A binder for this GyrI-like small molecule binding domain-containing protein faces a mixed chemical problem. The site combines aromatic and aliphatic side chains, which favor burial, with charged groups and exposed backbone, which need polar partners if water is displaced.

The target sequence is: MTQEKTETDICCPEFDPTPWNKKIFNWKNKKFIKDNVFTFFYMPVNFAKVLGRMNKKMEAAQTESPDWMCLAEHTSGWNMDIYLAVDKEIPDAQNLEMNGDFASKVYEGSFKEIGNWGKDFASWCEKNNYKPAKTYLWYTTCPKCAKKYGKNYVVYVAEIEKA

The starting binder is a nanobody: QVQLVESGGGLVQAGGSLTLSCVASGRSLGNYEIGWFRQAPGKEREFVAAIMWRNGSTNYADSVKGRFTISRDDAKNTVYLQMNSLKPEETAVYYCAAWFLGGFGLTERSASYWGQGTQVTVSS

Predicted structure:
Amino acid sequence: MTQEKTETDICCPEFDPTPWNKKIFNWKNKKFIKDNVFTFFYMPVNFAKVLGRMNKKMEAAQTESPDWMCLAEHTSGWNMDIYLAVDKEIPDAQNLEMNGDFASKVYEGSFKEIGNWGKDFASWCEKNNYKPAKTYLWYTTCPKCAKKYGKNYVVYVAEIEKA
Amino acid sequence: QVQLVESGGGLVQAGGSLTLSCVASGRSLGNYEIGWFRQAPGKEREFVAAIMWRNGSTNYADSVKGRFTISRDDAKNTVYLQMNSLKPEETAVYYCAAWFLGGFGLTERSASYWGQGTQVTVSS
């Protein structure tokens, strides 16, 4: 938004699905910082707080998050690992890189469709001979912003084996 | 596409034990959590237990904790539900289900695939 809030850990920017829908791309040393979010039976509890501390580290390191990409991996009903893209390594953060070929597909709508989205993503990969390995969800829009924009997008991002 | 086939249901006395199996066929099982719902006559389906394929993390409904154990056998693409100390109110059709990436709370609506069900009857 134009003005400021205090923390500036702000509402998500409006997402453009075009570069990510039904796309294949290659990452070489794409940089992320990792943190984890407490979930109560898969429901994030402190997501905003965790993003806030990650953003403070990026601000201190004078870095930005490419595409505001935040990949998520639910590791249990009580924990979700998140990976926030960064443009350089950040001191005092858990840095990692991702390499390889990836496939992405964008879904728009209510989380009531999550079962259908998972099924569709798997079918899309199969039809195109993509062999998905580890798959992440990119939550592009918080609930507040989803109401403001009138849209909610979730991107499935999977490592794939090259054909 | 994932197909789920349950087996192992049957009649058992209260206090007894039974093991259910769910054979999963499909690609990339590592992206799924697989587990069980059950539906007693006249009631809604309810969650029982699930296991994440990639890391073995488990979830149990409070009503079965300590009595039921879920596990998997990677070589057989099979999920097992060991049910001990069975109670008559656990009489139900037990359905295997699969949730892509954990399905946000392992609900009936968030499941991507379902099996056909296997009957478990616990006599008093």
């Amino acid at each position: 938004m134009t003005q400021e809030k205090t923390e500036t850990d702000i509402c998500c920017p409006e997402f453009d699905p075009t570069p990510w829908n039904k796309k294949i791309f290659n990452w070489k040393n794409k940089k992320f910082i990792k943190d984890n979010v407490f979930t109560f039976f898969y429901m994030p509890v402190n997501f905003a707080k965790v993003l806030g501390r990650m953003n403070k580290k990026m601000e201190a390191a004078q870095t930005e998050s490419p595409d505001w990409m935040c990949l998520a991996e639910h590791t249990s009903g009580w924990n979700m690992d998140i990976y926030l893209a960064v443009d350089k390594e950040i001191p005092d953060a858990q840095n990692l890189e991702m390499n390889g070929d990836f496939a992405s597909k964008v879904y728009e709508g209510s989380f009531k469709e999550i079962g259908n989205w998972g099924k569709d993503f798997a079918s899309w990969c199969e039809k195109n001979n993509y062999k998905p390995a580890k798959t992440y969800l990119w939550y592009t829009t918080c609930p507040k912003c989803a109401k403001k924009y009138g849209k909610n997008y979730v991107v499935y991002v999977a490592e794939i084996e090259k054909a | 596409q994932v197909q789920l086939v349950e087996s192992g249901g049957g009649l058992v006395q209260a206090g007894g034990s039974l093991t259910l199996s769910c054979v999963a066929s499909g690609r990339s099982l590592g992206n799924y959590e697989i587990g069980w719902f059950r539906q007693a006559p006249g009631k809604e389906r309810e969650f029982v237990a699930a296991i994440m394929w990639r890391n073995g993390s488990t979830n149990y409904a409070d009503s079965v904790k300590g009595r039921f154990t879920i596990s998997r056998d990677d070589a057989k693409n099979t999920v097992y539900l060991q049910m001990n100390s069975l109670k008559p109110e656990e009489t139900a059709v037990y359905y295997c289900a699969a949730w892509f990436l954990g399905g946000f709370g392992l609900t009936e609506r968030s499941a991507s695939y379902w099996g056909q069900g296997t009957q478990v009857t616990v006599s008093s």

All structures here come from modelling, and the effects on binding are predicted from them rather than measured. Residues are numbered sequentially along each chain, not by an antibody scheme. Every mutation is in the binder, and each mutant is built on and compared with the reference, the best design so far.

## Mutant 1: N31Y

N31, in CDR1, hydrogen-bonds to the backbone of target A133 and T135 and to the T135 side chain. Will N31Y let the binder engage the target more strongly?

No, it is predicted to bind far less strongly, and no reliable complex emerges. A tyrosine ring probably cannot replace a compact amide that both donates and accepts hydrogen bonds along a strand.

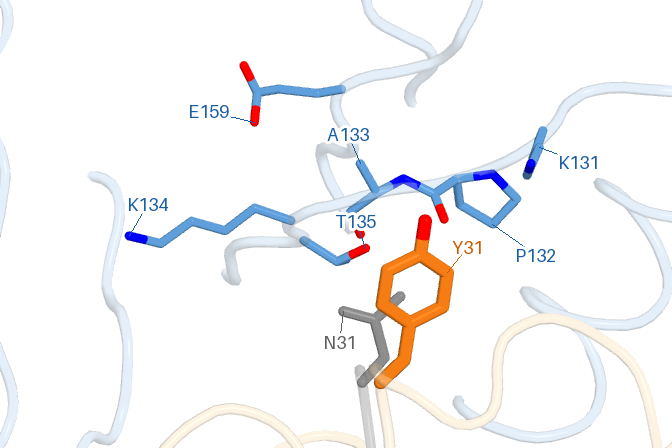
N31Y is laid on the reference pose near target P132, A133 and T135, with the old side chain gray, the new one orange and target residues blue. Each close-up shows one of several predicted models, with close polar atoms joined by dashes; a bond that most other predictions lack is treated as absent in the text.

## Mutant 2: E33M+M52L

E33, in CDR1, hydrogen-bonds to target Y42, while M52, in CDR2, rests against target H74 and T75. Is E33M+M52L likely to bind more strongly or more weakly than the reference?

Far more weakly, by prediction, with no trustworthy placement on the target. Methionine gives up the carboxylate's hydrogen bond, and branched leucine may fit less well than a flexible chain. Either could be responsible.

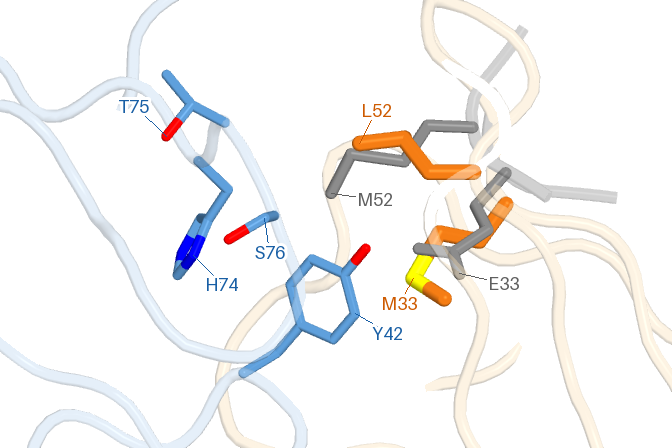
E33M+M52L is shown with target Y42, H74, T75 and S76.

## Mutant 3: N31W

The reference still has N31 bonded to target A133 and T135. What would you expect from N31W?

Expect much weaker binding; the model finds no convincing arrangement. Tryptophan can donate one hydrogen bond, but its bulky ring seems unable to reproduce the amide's network.

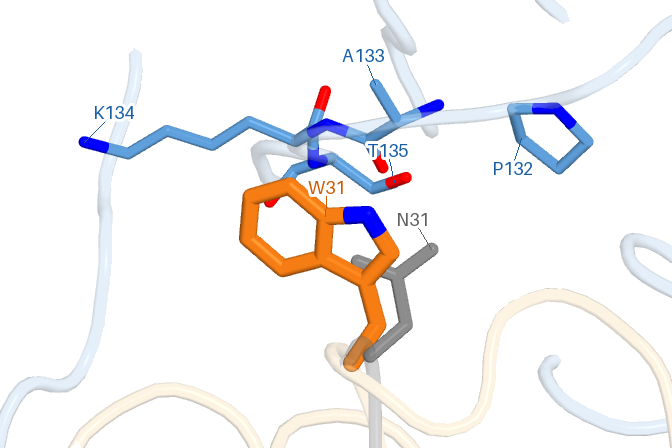
N31W is laid on the reference pose beside target P132, A133, K134 and T135.

## Mutant 4: N31G+F100Y

Target T135 meets both N31 and the CDR3 residue F100, which also lies against target G118, F121 and Y156. Can N31G+F100Y be regarded as beneficial?

No, it is predicted to be severely detrimental, leaving the binding mode uncertain. Glycine adds no bulk but removes the amide, which suggests that lost hydrogen bonds matter. This mutant alone cannot separate that from the added hydroxyl at 100.

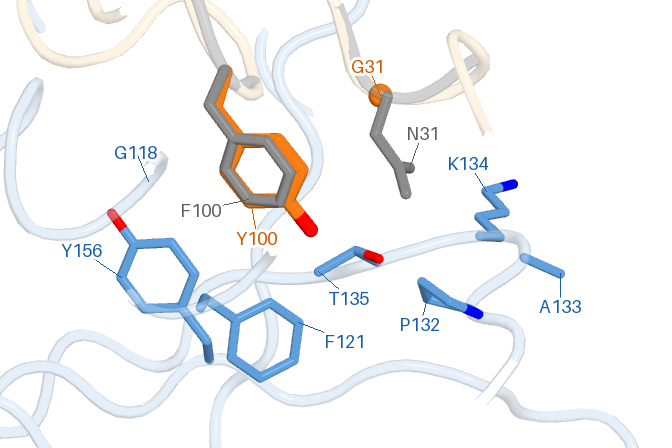
N31G+F100Y is laid on the reference pose near target G118, F121, A133, T135 and Y156.

## Mutant 5: N31M+Y113D

N31 bonds to target A133 and T135, and Y113, in CDR3, leans on target K119. Will N31M+Y113D strengthen engagement?

No, computed binding is far weaker, without a dependable pose. Aspartate could in principle pair with the lysine, but it sacrifices the ring's packing, and methionine lacks the polar groups of N31. Both losses may contribute.

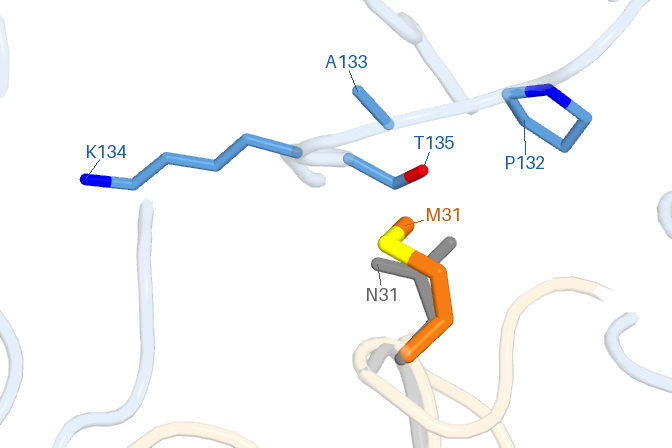
N31M is laid on the reference pose beside target P132, A133, K134 and T135.

## Mutant 6: S28Y

S28, in CDR1, touches target P132 and hydrogen-bonds to its backbone. Which better describes S28Y, a stronger binder or a weaker one?

A stronger binder, as modelled, and it becomes the reference. Y28 settles against target A133 and the pose shifts. Binder R54 gains a salt bridge to target E73, and N31 trades its backbone partner T135 for P132. The binder's E33 loses its bond to target Y42, and its F47 leaves target F41. The gain may come from the ring's larger surface or from this wider rearrangement.

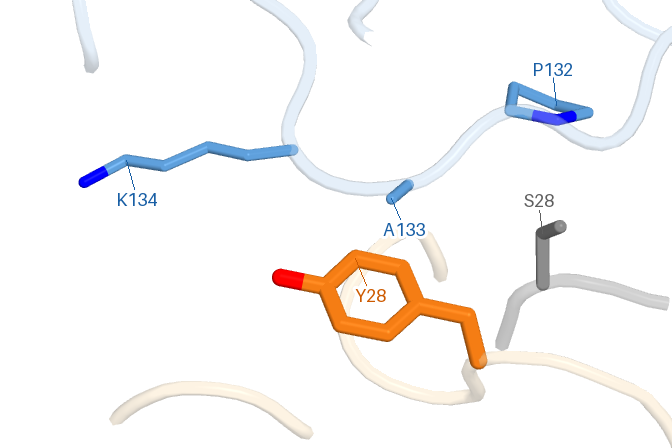
S28Y is shown with target P132, A133 and K134.

## Mutant 7: R54L+L101I

R54, in CDR2, pairs with target E73 but also sits near the like charge of target K134. L101, in CDR3, nestles against target T135, L137 and Y156. What should happen with R54L+L101I?

Expect a large loss of binding, with no credible docked structure. Leucine removes the salt bridge along with any repulsion, while isoleucine branches closer to the backbone and may spoil a snug fit. The two effects are not separable.

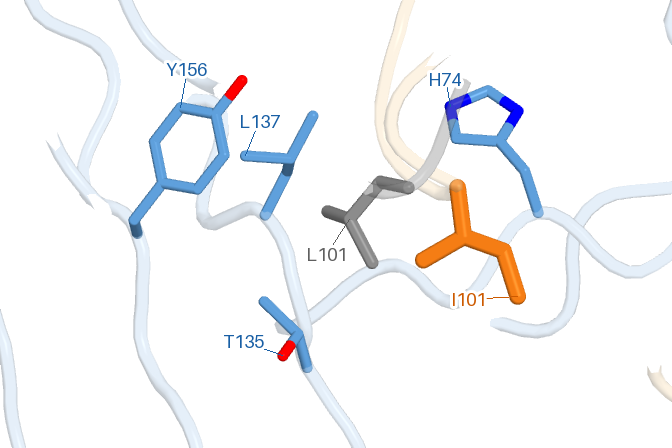
L101I is shown with target H74, T135, L137 and Y156.

## Mutant 8: R27D+N31K

R27, in CDR1, contacts target K131 and forms a salt bridge with target E161. N31 now bonds to target P132, A133 and T135. Does R27D+N31K benefit engagement?

No, the prediction is strongly unfavorable and gives no settled pose. Aspartate would turn attraction to E161 into repulsion, and lysine is long and cannot accept hydrogen bonds. Either may explain the result.

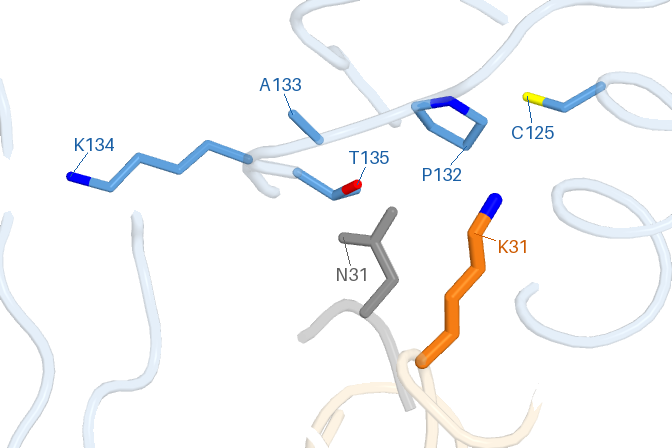
N31K is shown with target P132, A133, K134 and T135.

## Mutant 9: S57L

S57, in CDR2, sits against target S76. Will S57L let the binder hold the target more tightly?

No, the predicted hold is far weaker, and the complex cannot be modelled with confidence. A contact between two small polar residues probably leaves little room for leucine.

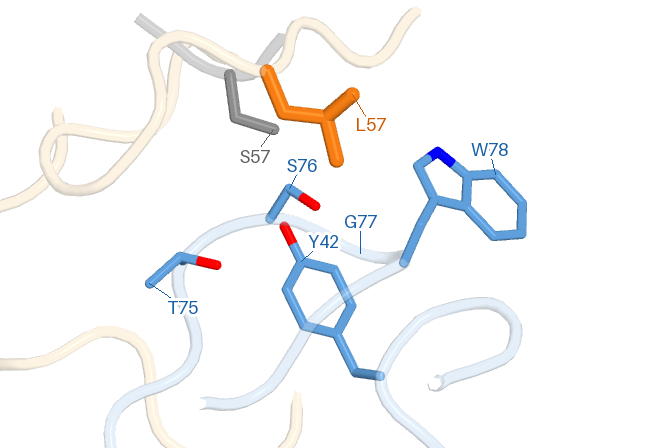
S57L is laid on the reference pose near target T75, S76, G77 and W78.

## Mutant 10: Y32F+S110L

Y32, in CDR1, only grazes target A122, while S110, in CDR3, lies against target G115 and N116. Is Y32F+S110L the stronger or the weaker binder?

Much the weaker in the model, which yields no reliable pose. Leucine may crowd the target helix, or the Y32 hydroxyl may support the binder's own loops. The contacts do not settle it.

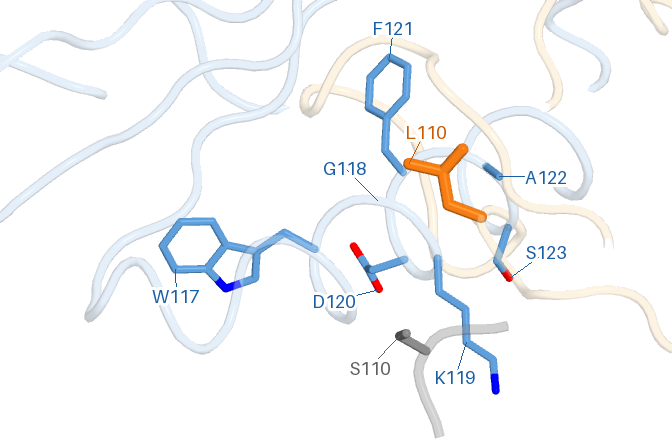
S110L is laid on the reference pose near target G118, K119 and A122.

## Mutant 11: F100Y+Y113F

In this reference, F100 contacts target G118, F121, A122, P132, T135 and Y156, and Y113 hydrogen-bonds to target E126. What would you expect from F100Y+Y113F?

Expect stronger binding, probably; this pair is carried forward. Y100 keeps most of its packing and adds a hydrogen bond to target T135, while F113 gives up its bond and rests on target K119 and A122. The pose shifts, restoring the bonds from binder N31 to the T135 backbone and from binder E33 to target Y42, though R54 stops packing on target E73.

The hydroxyl may be better placed at 100, but neither mutation is isolated. F100Y is evidently tolerated here, which points toward N31G as the problem in mutant 4.

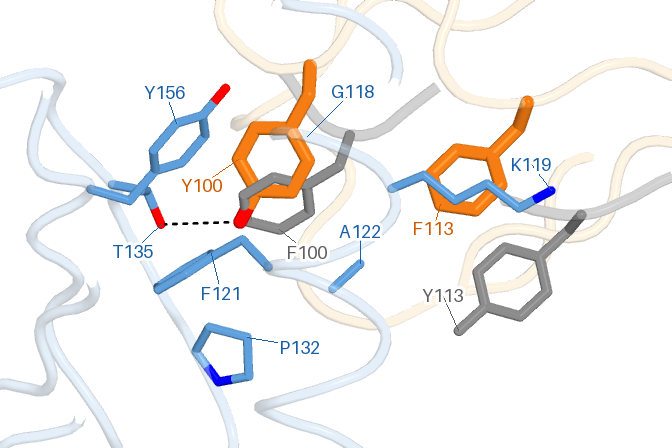
F100Y+Y113F is shown with target G118, K119, F121, A122, T135 and Y156.

## Mutant 12: G103D+F113V

G103, in CDR3, brushes target Y42 and H74, and F113 covers target K119 and A122. Can G103D+F113V be counted as helpful?

No, it is computed to be highly detrimental, with no well-defined complex. Aspartate may bury a charge or restrict a turn that needs glycine, and valine offers less surface than the ring.

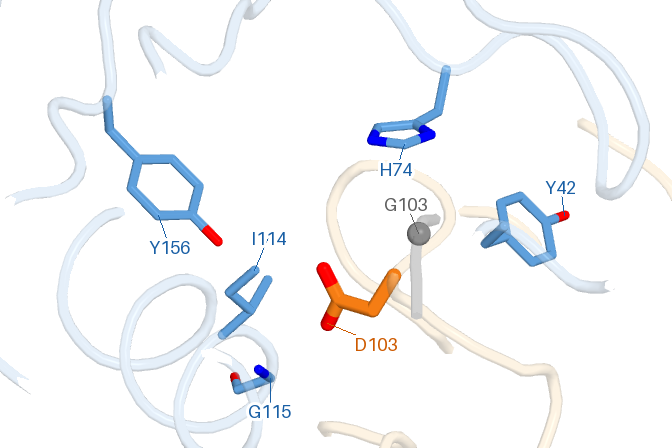
G103D is shown with target Y42, H74, I114, G115 and Y156.

## Mutant 13: N55L

N55, in CDR2, hydrogen-bonds to the backbone of target T75. Will N55L improve the binder's grip?

No, predicted binding is weaker. L55 still touches T75, but nonpolar contact apparently does not repay the lost hydrogen bond.

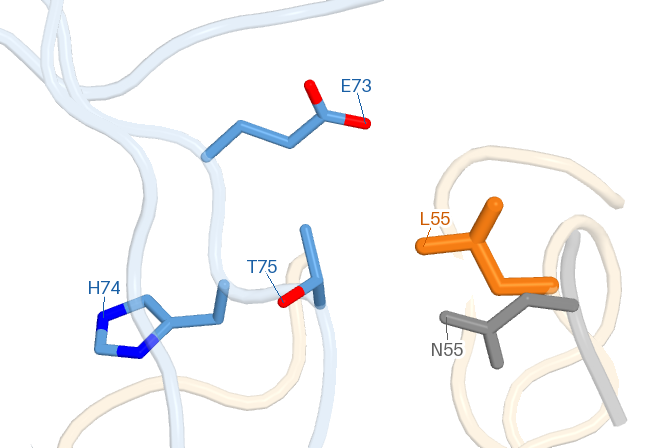
N55L is shown with target E73, H74 and T75.

## Mutant 14: G105Y

G105, in CDR3, makes only faint contact with target F41, Y42 and M43. Is G105Y better described as a stronger or a weaker binder?

A weaker one, by prediction. Y105 finds no consistent partner. Binder F104 loses target F111, binder R109 loses its bond to the target K112 backbone, and binder R54 moves from target K134 to H74. The rigid ring seems to disturb the loop without adding packing.

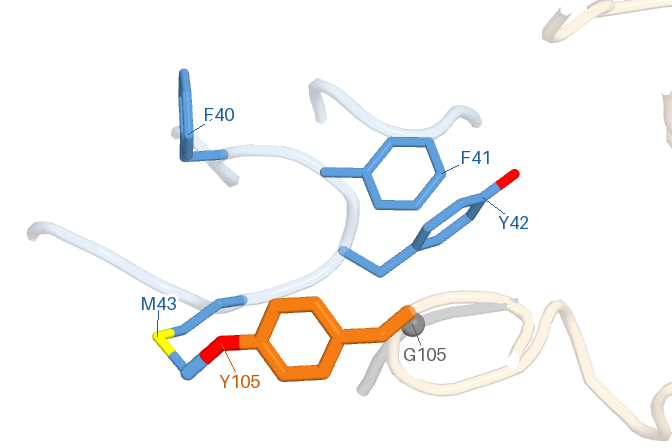
G105Y is shown with target F40, F41, Y42 and M43.

## Mutant 15: Y28S+G105P

Y28 lies on target P132 and A133, and G105 skims target F41, Y42 and M43. What would Y28S+G105P do?

Expect roughly unchanged binding, so the reference stays. S28 regains its hydrogen bond to the P132 backbone, P105 packs against target F41 and M43, and binder N31 loses some packing on target T135. A gain at 105 might offset the loss of Y28, or both mutations might be nearly neutral here.

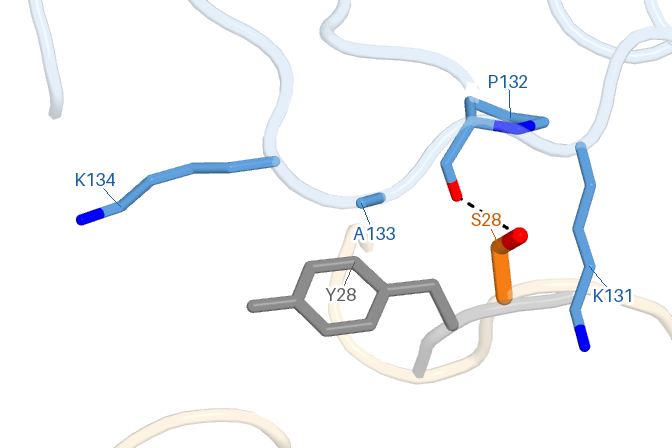
Y28S is shown with target K131, P132, A133 and K134.

## Mutant 16: G105M+L106Y

Next to the lightly engaged G105, L106 rests on target F41 and Y42. Is G105M+L106Y beneficial for engagement?

Yes, it is predicted to be, and it becomes the reference. M105 packs against target F40 and M43 and makes a backbone-to-backbone hydrogen bond with F41, while Y106 keeps both of leucine's partners. Binder E33 and F104 gain packing on target Y42, and binder N59 leaves F41 and Y42 to bond with target W78. Flexible methionine may fit this hydrophobic loop where tyrosine at 105 does not, although L106Y could share the credit.

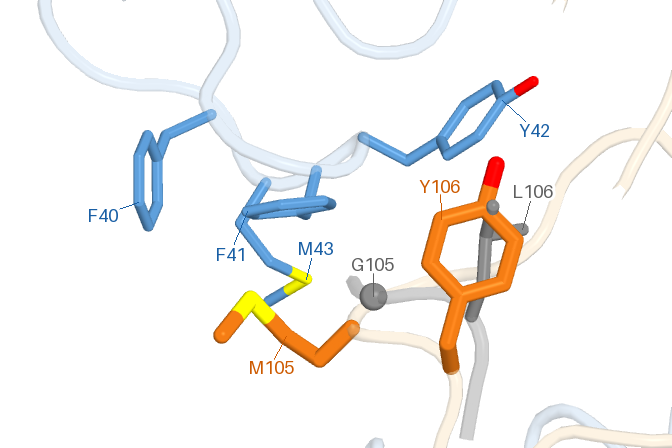
G105M+L106Y is shown with target F40, F41, Y42 and M43.

## What the predictions favor

The best design carries S28Y+F100Y+G105M+L106Y+Y113F. It has a confidently modelled interface and is predicted to bind far better than the start.

Its sequence is: QVQLVESGGGLVQAGGSLTLSCVASGRYLGNYEIGWFRQAPGKEREFVAAIMWRNGSTNYADSVKGRFTISRDDAKNTVYLQMNSLKPEETAVYYCAAWYLGGFMYTERSASFWGQGTQVTVSS

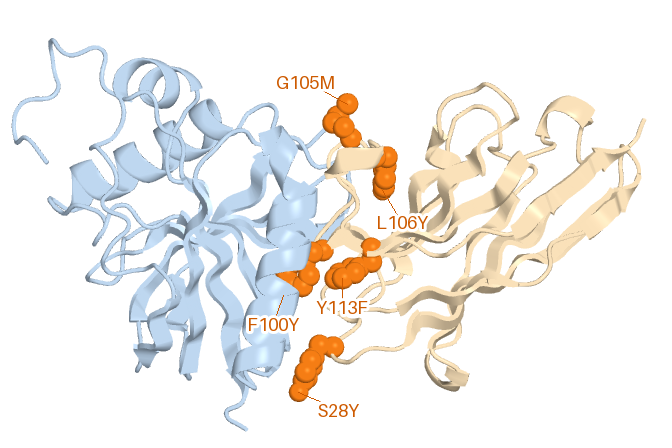
The final complex shows the target in pale blue, the binder in pale orange and the side chains that differ from the start as orange spheres.

The predictions favor a largely hydrophobic CDR3. Binder Y100 and L101 cover the patch around target F121, T135, L137 and Y156, with the tyrosine hydroxyl bonding to T135. Binder F104, never varied, reaches target Y42, M43, F111 and I114. The target's F40 to M43 loop suits methionine at binder position 105 together with tyrosine at 106. Rings at binder positions 113 and 28 cover target K119 and P132 respectively, though serine at 28 is tolerated alongside P105.

Around that core, the models favor compact polar residues: binder N31 against the strand from target P132 to T135, N55 on the target T75 backbone, and S57 beside target S76. Every mutant that replaces N31 fares far worse. Avoid trading these residues for larger nonpolar ones, and avoid tyrosine at 105. Changes to binder R27, Y32, E33, M52, R54, L101, G103 and S110, and loss of the ring at 113, also call for caution, although each appears only within an unfavorable pair.